# Antibody mutations at a helical site on a DUF190 domain-containing protein

This site on a DUF190 domain-containing protein posed a problem of mixed chemistry. One helix presented tryptophan, isoleucine and leucine side chains, followed by a glycine and charged lysines, so the antibody Fv had to cover a greasy patch while accommodating polar groups beside it. All structures and binding effects described here were computed, and none was measured.

Target sequence: MEVTVFLAVREDKGNEMIERLLKSGLASFAYLIHNVRAFHRGREEEGRSIMIFETDWILLGKCLTEVKKISKEVNILAILETRGIRFLRDTFGMR

Starting Fv: VH: QVQLQESGPGLVAPSQSLSITCTVSGFSLTSFGVNWVRQPPGKGLEWLGMILLNGETYYNSALKSRLSISKDNSKSQVFLKMNSLHTDDTARYYCARVDQTLMDYWGQGTTVTVSS VL: DIVLTQSPASLSASVGETVTITCRASGNVYTVFAWYQQKQGKSPQLLVYYDDQLADGVPSRFSGSGSGTQYSLKINSLQPDDFGSYYCQHYYNGKFTFGGGTKLEIK

Backbone model:
């Protein structure tokens, strides 16, 4: 089961995190979005990037462990099943 | 309390089919996967296959042609079917819960003997 | 498919000794590696996951390590309760693979 993961990470660590996940084969692809404005409880947080990657549901915990070895400043924004085909078929009658 | 319990036929003749039911409690089959693993007497563990939370199935390549795994989420049951049994299929059969910590909870297993 | 070669197949040791069990994968793998303990007549129990993380309730005298194709389980200061069988396990691309097992016996 493939999942898509959205993380908020340190901007200065994002490239290293992406390299770790892709070179190890833990992720099939990744995006890194720089220059984001991040706000938490009305305060702006500086130096954040959004990291988006796809992985196997079983490998997800390993992915997060490897990312956190590089920096503990990791916020999980979303974890989604990449292919909602089964849900769409059930809801919209698609086969 | 997470629990898994296997229920199988005990004794089966060669060339027949094996059906085992794994009944689970303390978790939902829509949130966790289930692995099937067997252990022949005095031997090691052999992975048979799994069914994931979304219903996707994966099988041991050597056994794929003989295996079928299905589930009923509403009954909290996972089913293993193996066709064309041989005496080498004599083993203890386990089901185990799968998540990101791999196989964290195992059933007690059920012994299946394939003999004339 | 990935083949796991686990060694030694059997090992005798005394209480208080330190032992190491090794597991080698047949190919370069995208790793989630685990170790299971099985006491005689019992179901397997998860010991180590994600290569080096201890499962809940596992004593710190157990440790997992390794990368790429080679992994080890180390048991420091063996206790009577540690004797039994140990299995390495690898996950890759929808498939689980077990090593052949190591029987750890009291000397």
């Amino acid at each position: 089961m493939e999942v898509t993961v959205f993380l908020a990470v340190r901007e200065d660590k994002g490239n290293e995190m992406i390299e770790r996940l892709l070179k190890s084969g833990l992720a099939s692809f990744a995006y890194l979005i720089h220059n984001v404005r991040a706000f938490h409880r009305g305060r702006e947080e500086e130096g954040r990037s959004i990291m988006i990657f796809e992985t196997d549901w079983i490998l997800l915990g390993k992915c997060l462990t490897e990312v956190k070895k590089i920096s503990k400043e990791v916020n999980i924004l979303a974890i989604l099943e990449t292919r909602g085909i089964r849900f769409l078929r059930d809801t919209f009658g698609m086969r | 309390q997470v629990q898994l319990q296997e229920s199988g036929p005990g004794l089966v003749a060669p060339s027949q089919s094996l059906s085992i039911t794994c009944t689970v409690s303390g978790f939902s089959l829509t949130s966790f996967g289930v692995n099937w693993v067997r252990q022949p007497p005095g031997k090691g563990l052999e992975w048979l296959g799994m069914i994931l939370l979304n219903g996707e199935t994966y099988y041991n390549s050597a056994l794929k042609s003989r295996l079928s795994i299905s589930k009923d989420n509403s009954k909290s049951q996972v089913f293993l079917k193996m066709n064309s049994l041989h005496t080498d299929d004599t083993a203890r059969y386990y089901c185990a819960r799968v998540d990101q910590t791999l196989m964290d909870y195992w059933g007690q297993g059920t012994t299946v003997t394939v003999s004339s | 498919d990935i083949v796991l070669t686990q060694s030694p197949a059997s090992l005798s040791a005394s209480v208080g000794e330190t032992v190491t069990i090794t597991c080698r994968a047949s190919g370069n793998v995208y790793t989630v590696f685990a170790w299971y303990q099985q006491k005689q007549g019992k179901s397997p129990q998860l010991l180590v996951y994600y290569d080096d993380q201890l499962a809940d309730g596992v004593p710190s005298r157990f440790s997992g390590s390794g990368s790429g194709t080679q992994y080890s389980l180390k048991i420091n200061s063996l206790q009577p309760d540690d004797f039994g069988s140990y299995y390495c396990q690898h996950y890759y691309n929808g498939k689980f693979t077990f090593g052949g097992g190591t029987k750890l016996e009291i000397k």

H: and L: mark the antibody's heavy and light chains, and unprefixed residues belong to the target. Numbering is sequential along each chain. The parent sequence means the best design at that point.

In the starting model, the heavy chain lay against Met1, Trp57 and Ile58. The light chain met Asp56, the loop at Ser24 and Gly25, and the helix from Ile58 to Lys69.

## L:Val32Pro/L:Tyr91Arg

The predicted interface for L:Val32Pro/L:Tyr91Arg was worse than that of the parent sequence. L:Val32 in CDR-L1 had rested against Leu59 and Lys62, while L:Tyr91 in CDR-L3 had hydrogen-bonded to Asp56 and covered Ile58 and Leu59. The mutant could not be placed reliably and was dropped. Proline may have distorted its loop, or arginine may have suited the hydrophobic patch poorly.

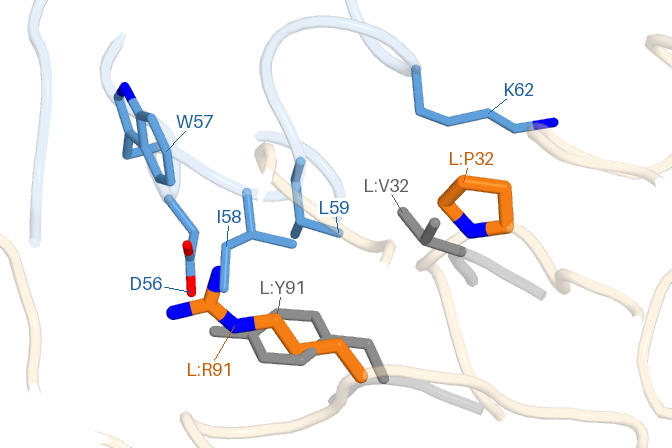
L:Val32Pro/L:Tyr91Arg is overlaid on the parent pose near Asp56, Ile58, Leu59 and Lys62, with old side chains gray, new ones orange and target residues blue. The close-ups each come from a single predicted structure, whose polar contacts are dashed; some don't hold up in repeat predictions, and the text doesn't count them.

## H:Asp99Asn/L:Tyr91Trp

H:Asp99Asn/L:Tyr91Trp left the modelled hold on the target looser and was not kept. H:Asp99 in CDR-H3 had only grazed Trp57 and Ile58, and the mutant gave no dependable structure. Tryptophan is bulkier than tyrosine and lacks its hydroxyl, which may have mattered beside Asp56, but the two mutations were not separated.

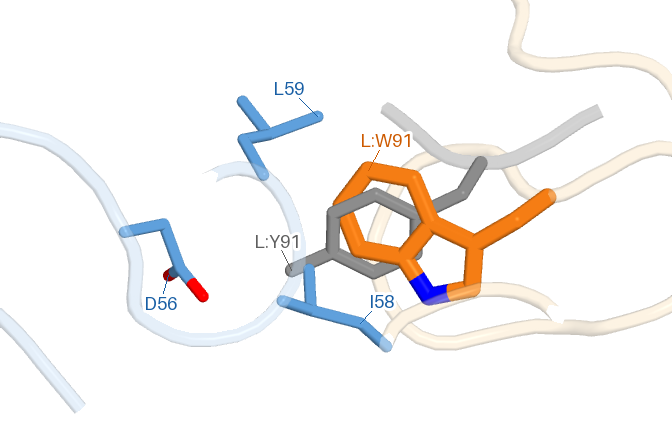
L:Tyr91Trp is shown with Asp56, Ile58 and Leu59.

## H:Gly33Ala

The computed outcome of H:Gly33Ala for target engagement was essentially no change, and the parent sequence stayed. Glycine and alanine at this CDR-H1 position both just brushed Trp57, although H:Asn54 lost contact with Met1 in the mutant. The added methyl group seemed tolerated without contributing useful packing.

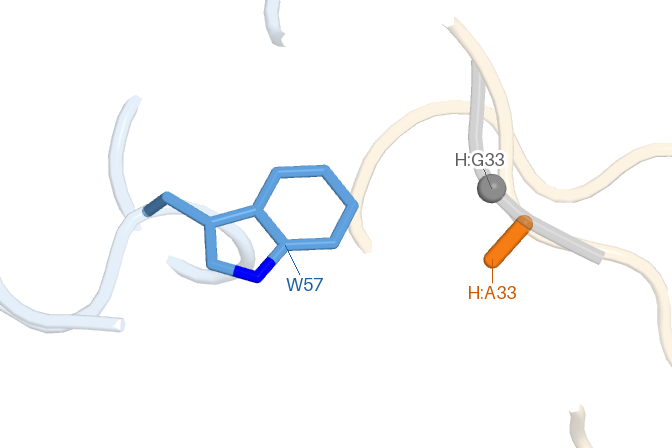
H:Gly33Ala is shown beside Trp57.

## H:Val98Leu/H:Leu102Glu

With H:Val98Leu/H:Leu102Glu, the predicted interface was about equal to that of the parent sequence, so neither CDR-H3 mutation was kept. H:Val98 had leaned on Ile58, whereas the longer leucine met Trp57. H:Leu102 had skimmed Ile58, and glutamate there found no lasting partner. One hydrophobic contact may simply have replaced another.

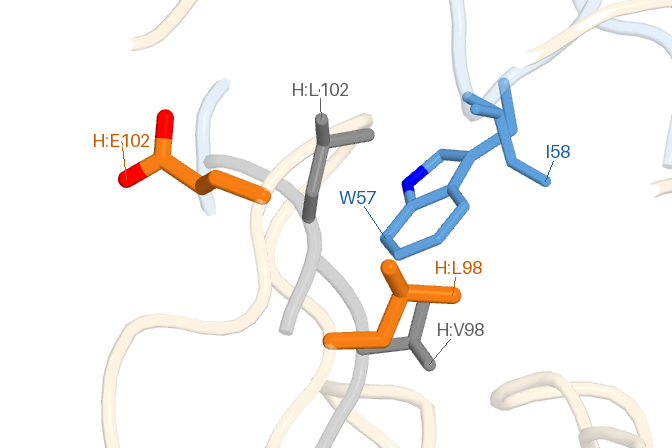
H:Val98Leu/H:Leu102Glu is shown with Trp57 and Ile58.

## H:Val98Gln/L:Lys95Gln

H:Val98Gln/L:Lys95Gln tightened the predicted hold, and this mutant became the parent sequence. The contacts did not explain the gain. H:Gln98 only grazed Ile58, where valine had packed, and neither residue at L:95 in CDR-L3 touched the target consistently. H:Met50 and L:Phe96 also lost contact with Ile58, as did H:Asn54 with Met1. Neither mutation could be credited alone.

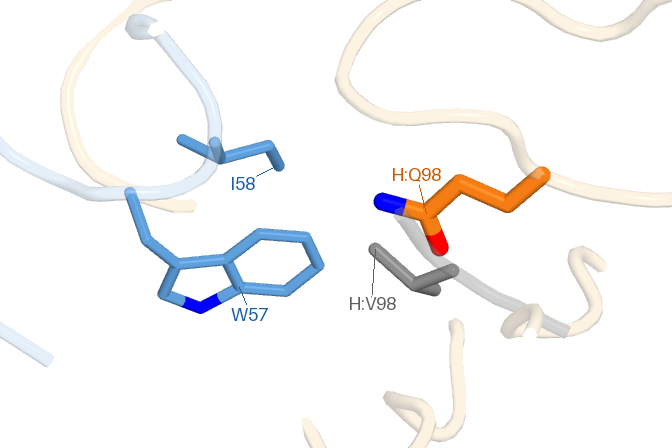
H:Val98Gln is shown with Trp57 and Ile58.

## L:Tyr50Lys

The outcome of L:Tyr50Lys was a large loss in predicted engagement, and tyrosine stayed. This CDR-L2 residue had lain over Gly61 and Lys62, and no trustworthy binding geometry emerged for the mutant. Glycine leaves an open patch of helix that a flat ring can cover. Lysine probably covered it poorly while bringing positive charge close to Lys62.

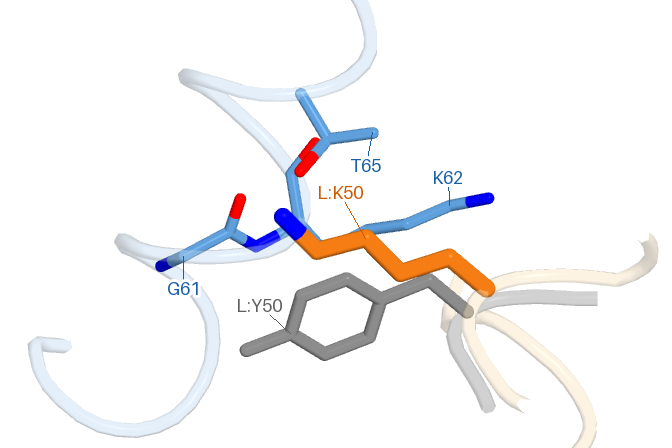
L:Tyr50Lys is overlaid on the parent pose with Gly61, Lys62 and Thr65.

## L:Tyr50Asn

For L:Tyr50Asn, the computed interface was worse than that of the parent sequence, which was retained. Asparagine still touched Gly61 and Lys62 and added a hydrogen bond to the Gly61 backbone, but the antibody shifted. H:Met50 gained contact with Ile58, and H:Leu53 and H:Asn54 with Met1, while H:Gln100 left Ile58 and L:Tyr30 left Gly25 and Leu59. The new contacts apparently did not make up for the ring and the packing lost with it.

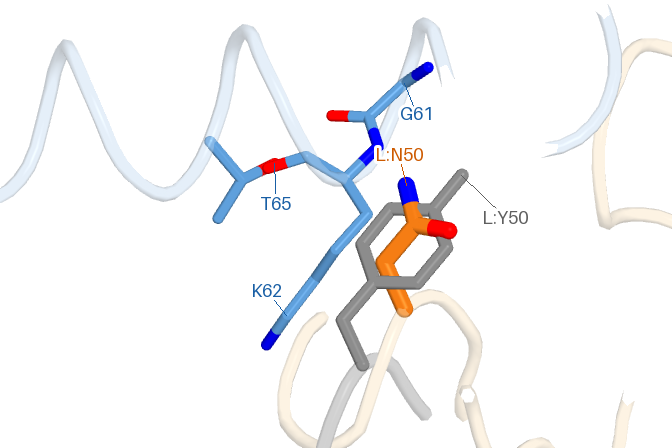
L:Tyr50Asn is shown with Gly61, Lys62 and Thr65.

## H:Leu53Glu/H:Gln98Val

H:Leu53Glu/H:Gln98Val left the expected hold looser and was discarded. In CDR-H2, H:Leu53 had packed against Trp57, and glutamate hydrogen-bonded to it instead. The restored H:Val98 made no stable contact, where glutamine had brushed Ile58. Placing a carboxylate against a largely nonpolar surface may have cost more than the bond returned, though the reversion could also have contributed.

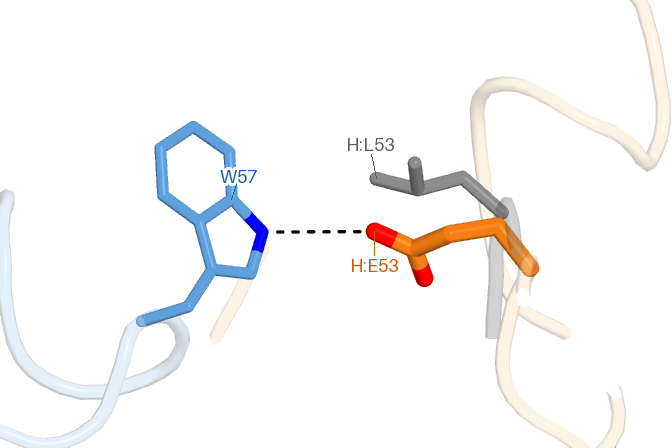
H:Leu53Glu is shown beside Trp57.

## H:Asn54Thr/L:Gln53Leu

H:Asn54Thr/L:Gln53Leu brought a large loss in computed engagement and was not carried forward. Neither residue at H:54 in CDR-H2 held a persistent contact. L:Gln53 in CDR-L2 had rested on Thr65, which leucine scarcely reached. A polar side chain may suit that threonine better, but this small change did not readily explain so large a loss, and either mutation could have been responsible.

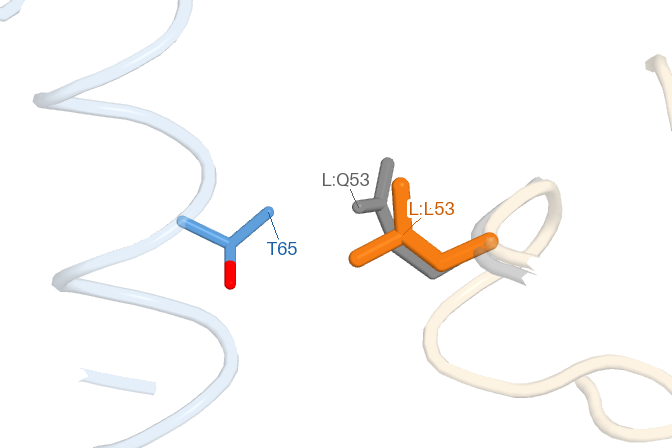
L:Gln53Leu is shown beside Thr65, with the parent antibody overlaid on the mutant pose.

## L:Tyr50Ser

The predicted interface for L:Tyr50Ser was far worse than that of the parent sequence, so tyrosine again stayed. The mutant had no reliable placement, and serine was probably too small to cover Gly61 and Lys62. Together with the lysine and asparagine results, this suggested that the broad aromatic surface mattered more than hydrogen-bonding ability.

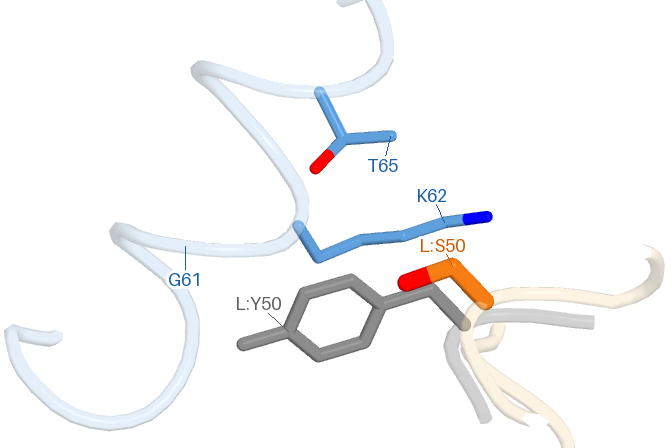
L:Tyr50Ser is overlaid on the parent pose with Gly61, Lys62 and Thr65.

## H:Gln100Thr/L:Asp51Gln

H:Gln100Thr/L:Asp51Gln made the modelled hold much looser and was dropped. H:Gln100 in CDR-H3 had lain against Trp57 and Ile58 and hydrogen-bonded to the Gly61 backbone, while L:Asp51 in CDR-L2 had formed a salt bridge with Lys62. How the mutant sat was uncertain. Branched threonine may have fallen short of the backbone, and neutral glutamine could not preserve the charge pair, but their shares of the loss were unknown.

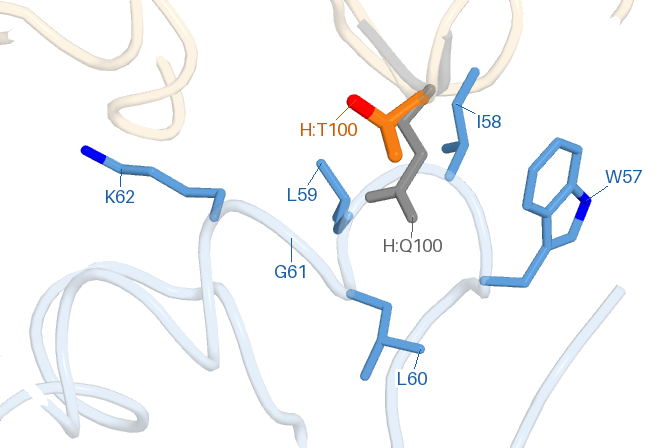
H:Gln100Thr is overlaid on the parent pose with Trp57 through Lys62.

## H:Gln100Asn

The outcome of H:Gln100Asn for predicted engagement was about neutral, and glutamine was retained. Asparagine gave up Trp57 but kept the Ile58 contact and the Gly61 hydrogen bond, adding another to the Leu60 backbone. Elsewhere, L:Phe96 regained Ile58 and L:Tyr30 lost Leu59. Either amide seemed able to serve the helix backbone.

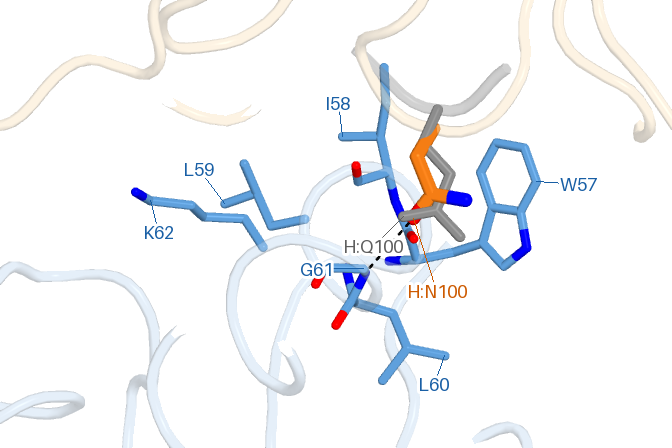
H:Gln100Asn is shown with Trp57 through Lys62.

## H:Leu53Phe

With H:Leu53Phe, the predicted interface was better than that of the parent sequence, and the mutation was carried forward. Leucine had contacted Trp57, whereas phenylalanine reached both Trp57 and Met1. H:Gln100 also gained a hydrogen bond to the Trp57 backbone. The larger aromatic side chain probably fitted the nonpolar surface of the indole and methionine more fully.

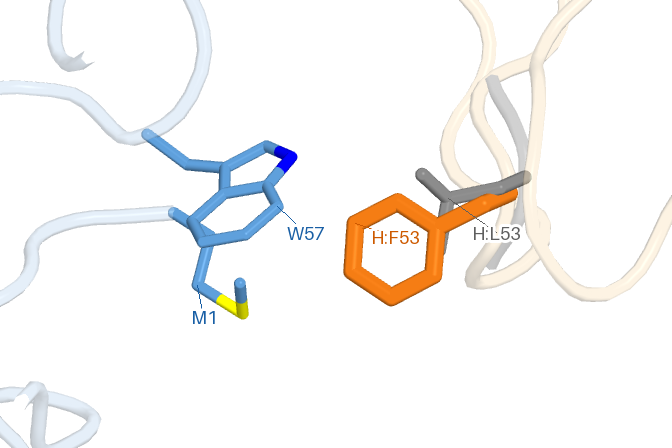
H:Leu53Phe is shown with Met1 and Trp57.

## L:Asp52Leu

L:Asp52Leu left the computed hold far looser, and aspartate stayed. This CDR-L2 residue had formed a salt bridge with Lys69, and the mutant could not be positioned with confidence. Leucine has a similar branched shape but no charge, so it probably left the lysine without a partner.

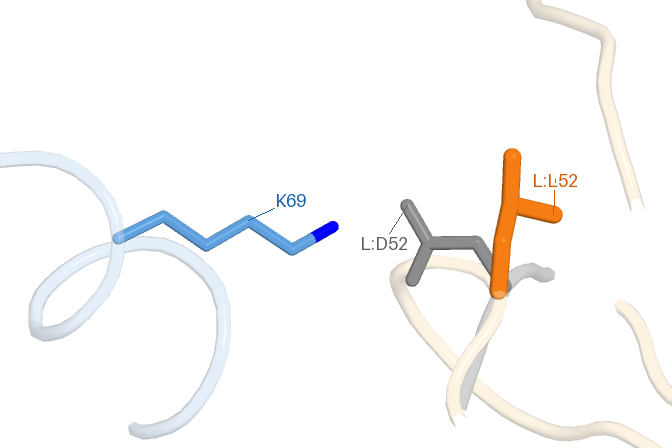
L:Asp52Leu is overlaid on the parent pose beside Lys69.

## L:Tyr91Arg

L:Tyr91Arg on its own caused a large loss in predicted engagement and was discarded. Tyrosine had covered Ile58 and Leu59, and no convincing arrangement was found with arginine. The substitution was thus unfavorable even without L:Val32Pro, plausibly because it put a strongly hydrated charge against aliphatic side chains.

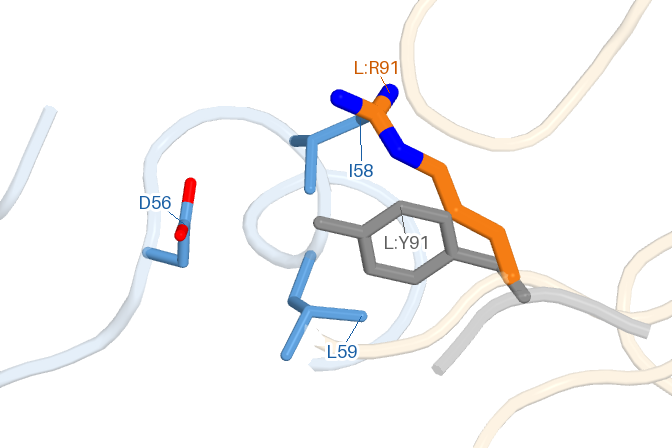
L:Tyr91Arg is overlaid on the parent pose with Asp56, Ile58 and Leu59.

## L:Asn93Lys

The computed interface for L:Asn93Lys was better than that of the parent sequence, and the mutation was kept. Neither asparagine nor lysine at this CDR-L3 position made lasting contact with the target, so direct interactions did not explain the improvement.

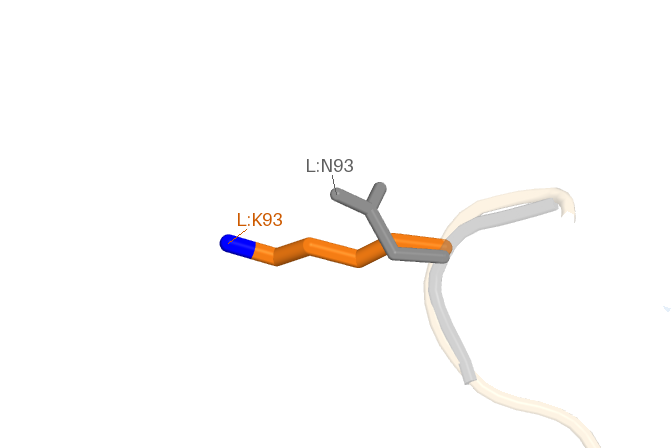
L:Asn93Lys is shown with no target residue close enough to draw.

## The resulting design

The best design carried H:Leu53Phe/H:Val98Gln/L:Asn93Lys/L:Lys95Gln. It was predicted to engage the target far better than the starting Fv, with moderate confidence in the modelled interface.

Final Fv: VH: QVQLQESGPGLVAPSQSLSITCTVSGFSLTSFGVNWVRQPPGKGLEWLGMILFNGETYYNSALKSRLSISKDNSKSQVFLKMNSLHTDDTARYYCARQDQTLMDYWGQGTTVTVSS VL: DIVLTQSPASLSASVGETVTITCRASGNVYTVFAWYQQKQGKSPQLLVYYDDQLADGVPSRFSGSGSGTQYSLKINSLQPDDFGSYYCQHYYKGQFTFGGGTKLEIK

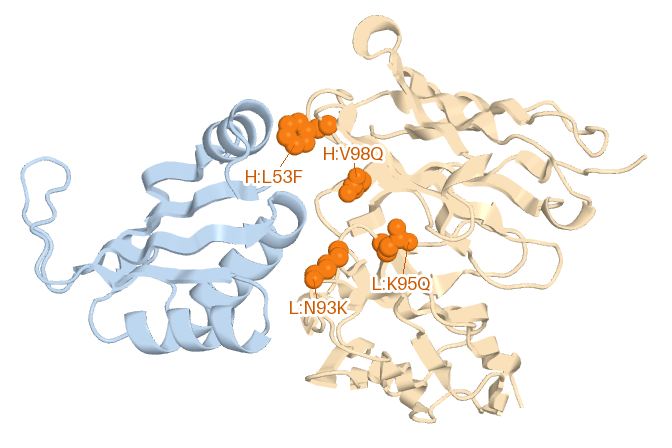
The whole final complex is shown with the target pale blue, the antibody pale orange and side chains that differ from the start as orange spheres.

## What the predictions favored

On the hydrophobic surface, the predictions favored aromatic side chains: H:Phe53 against Met1 and Trp57, L:Tyr91 over Ile58 and Leu59, and L:Tyr50 along Gly61, Lys62 and Thr65. H:Met50, H:Thr101 and L:Phe96 added packing around Ile58.

For the polar groups, they favored an amide at H:100, either glutamine or asparagine, to bond with the helix backbone, and an acid at L:52 facing Lys69. L:Asp51 against Lys62 and L:Gln53 against Thr65 also appeared worth keeping, though both were changed only in double mutants. H:Glu56 paired with Arg86 in the final model but was never varied. L:Lys93 and the H:Gln98/L:Gln95 pair were favored for reasons the contacts did not reveal.

The predictions argued against replacing L:Tyr50 with a small polar or positive residue, putting arginine at L:91 beside the hydrophobic patch, and removing the acidic partners of the target's lysines.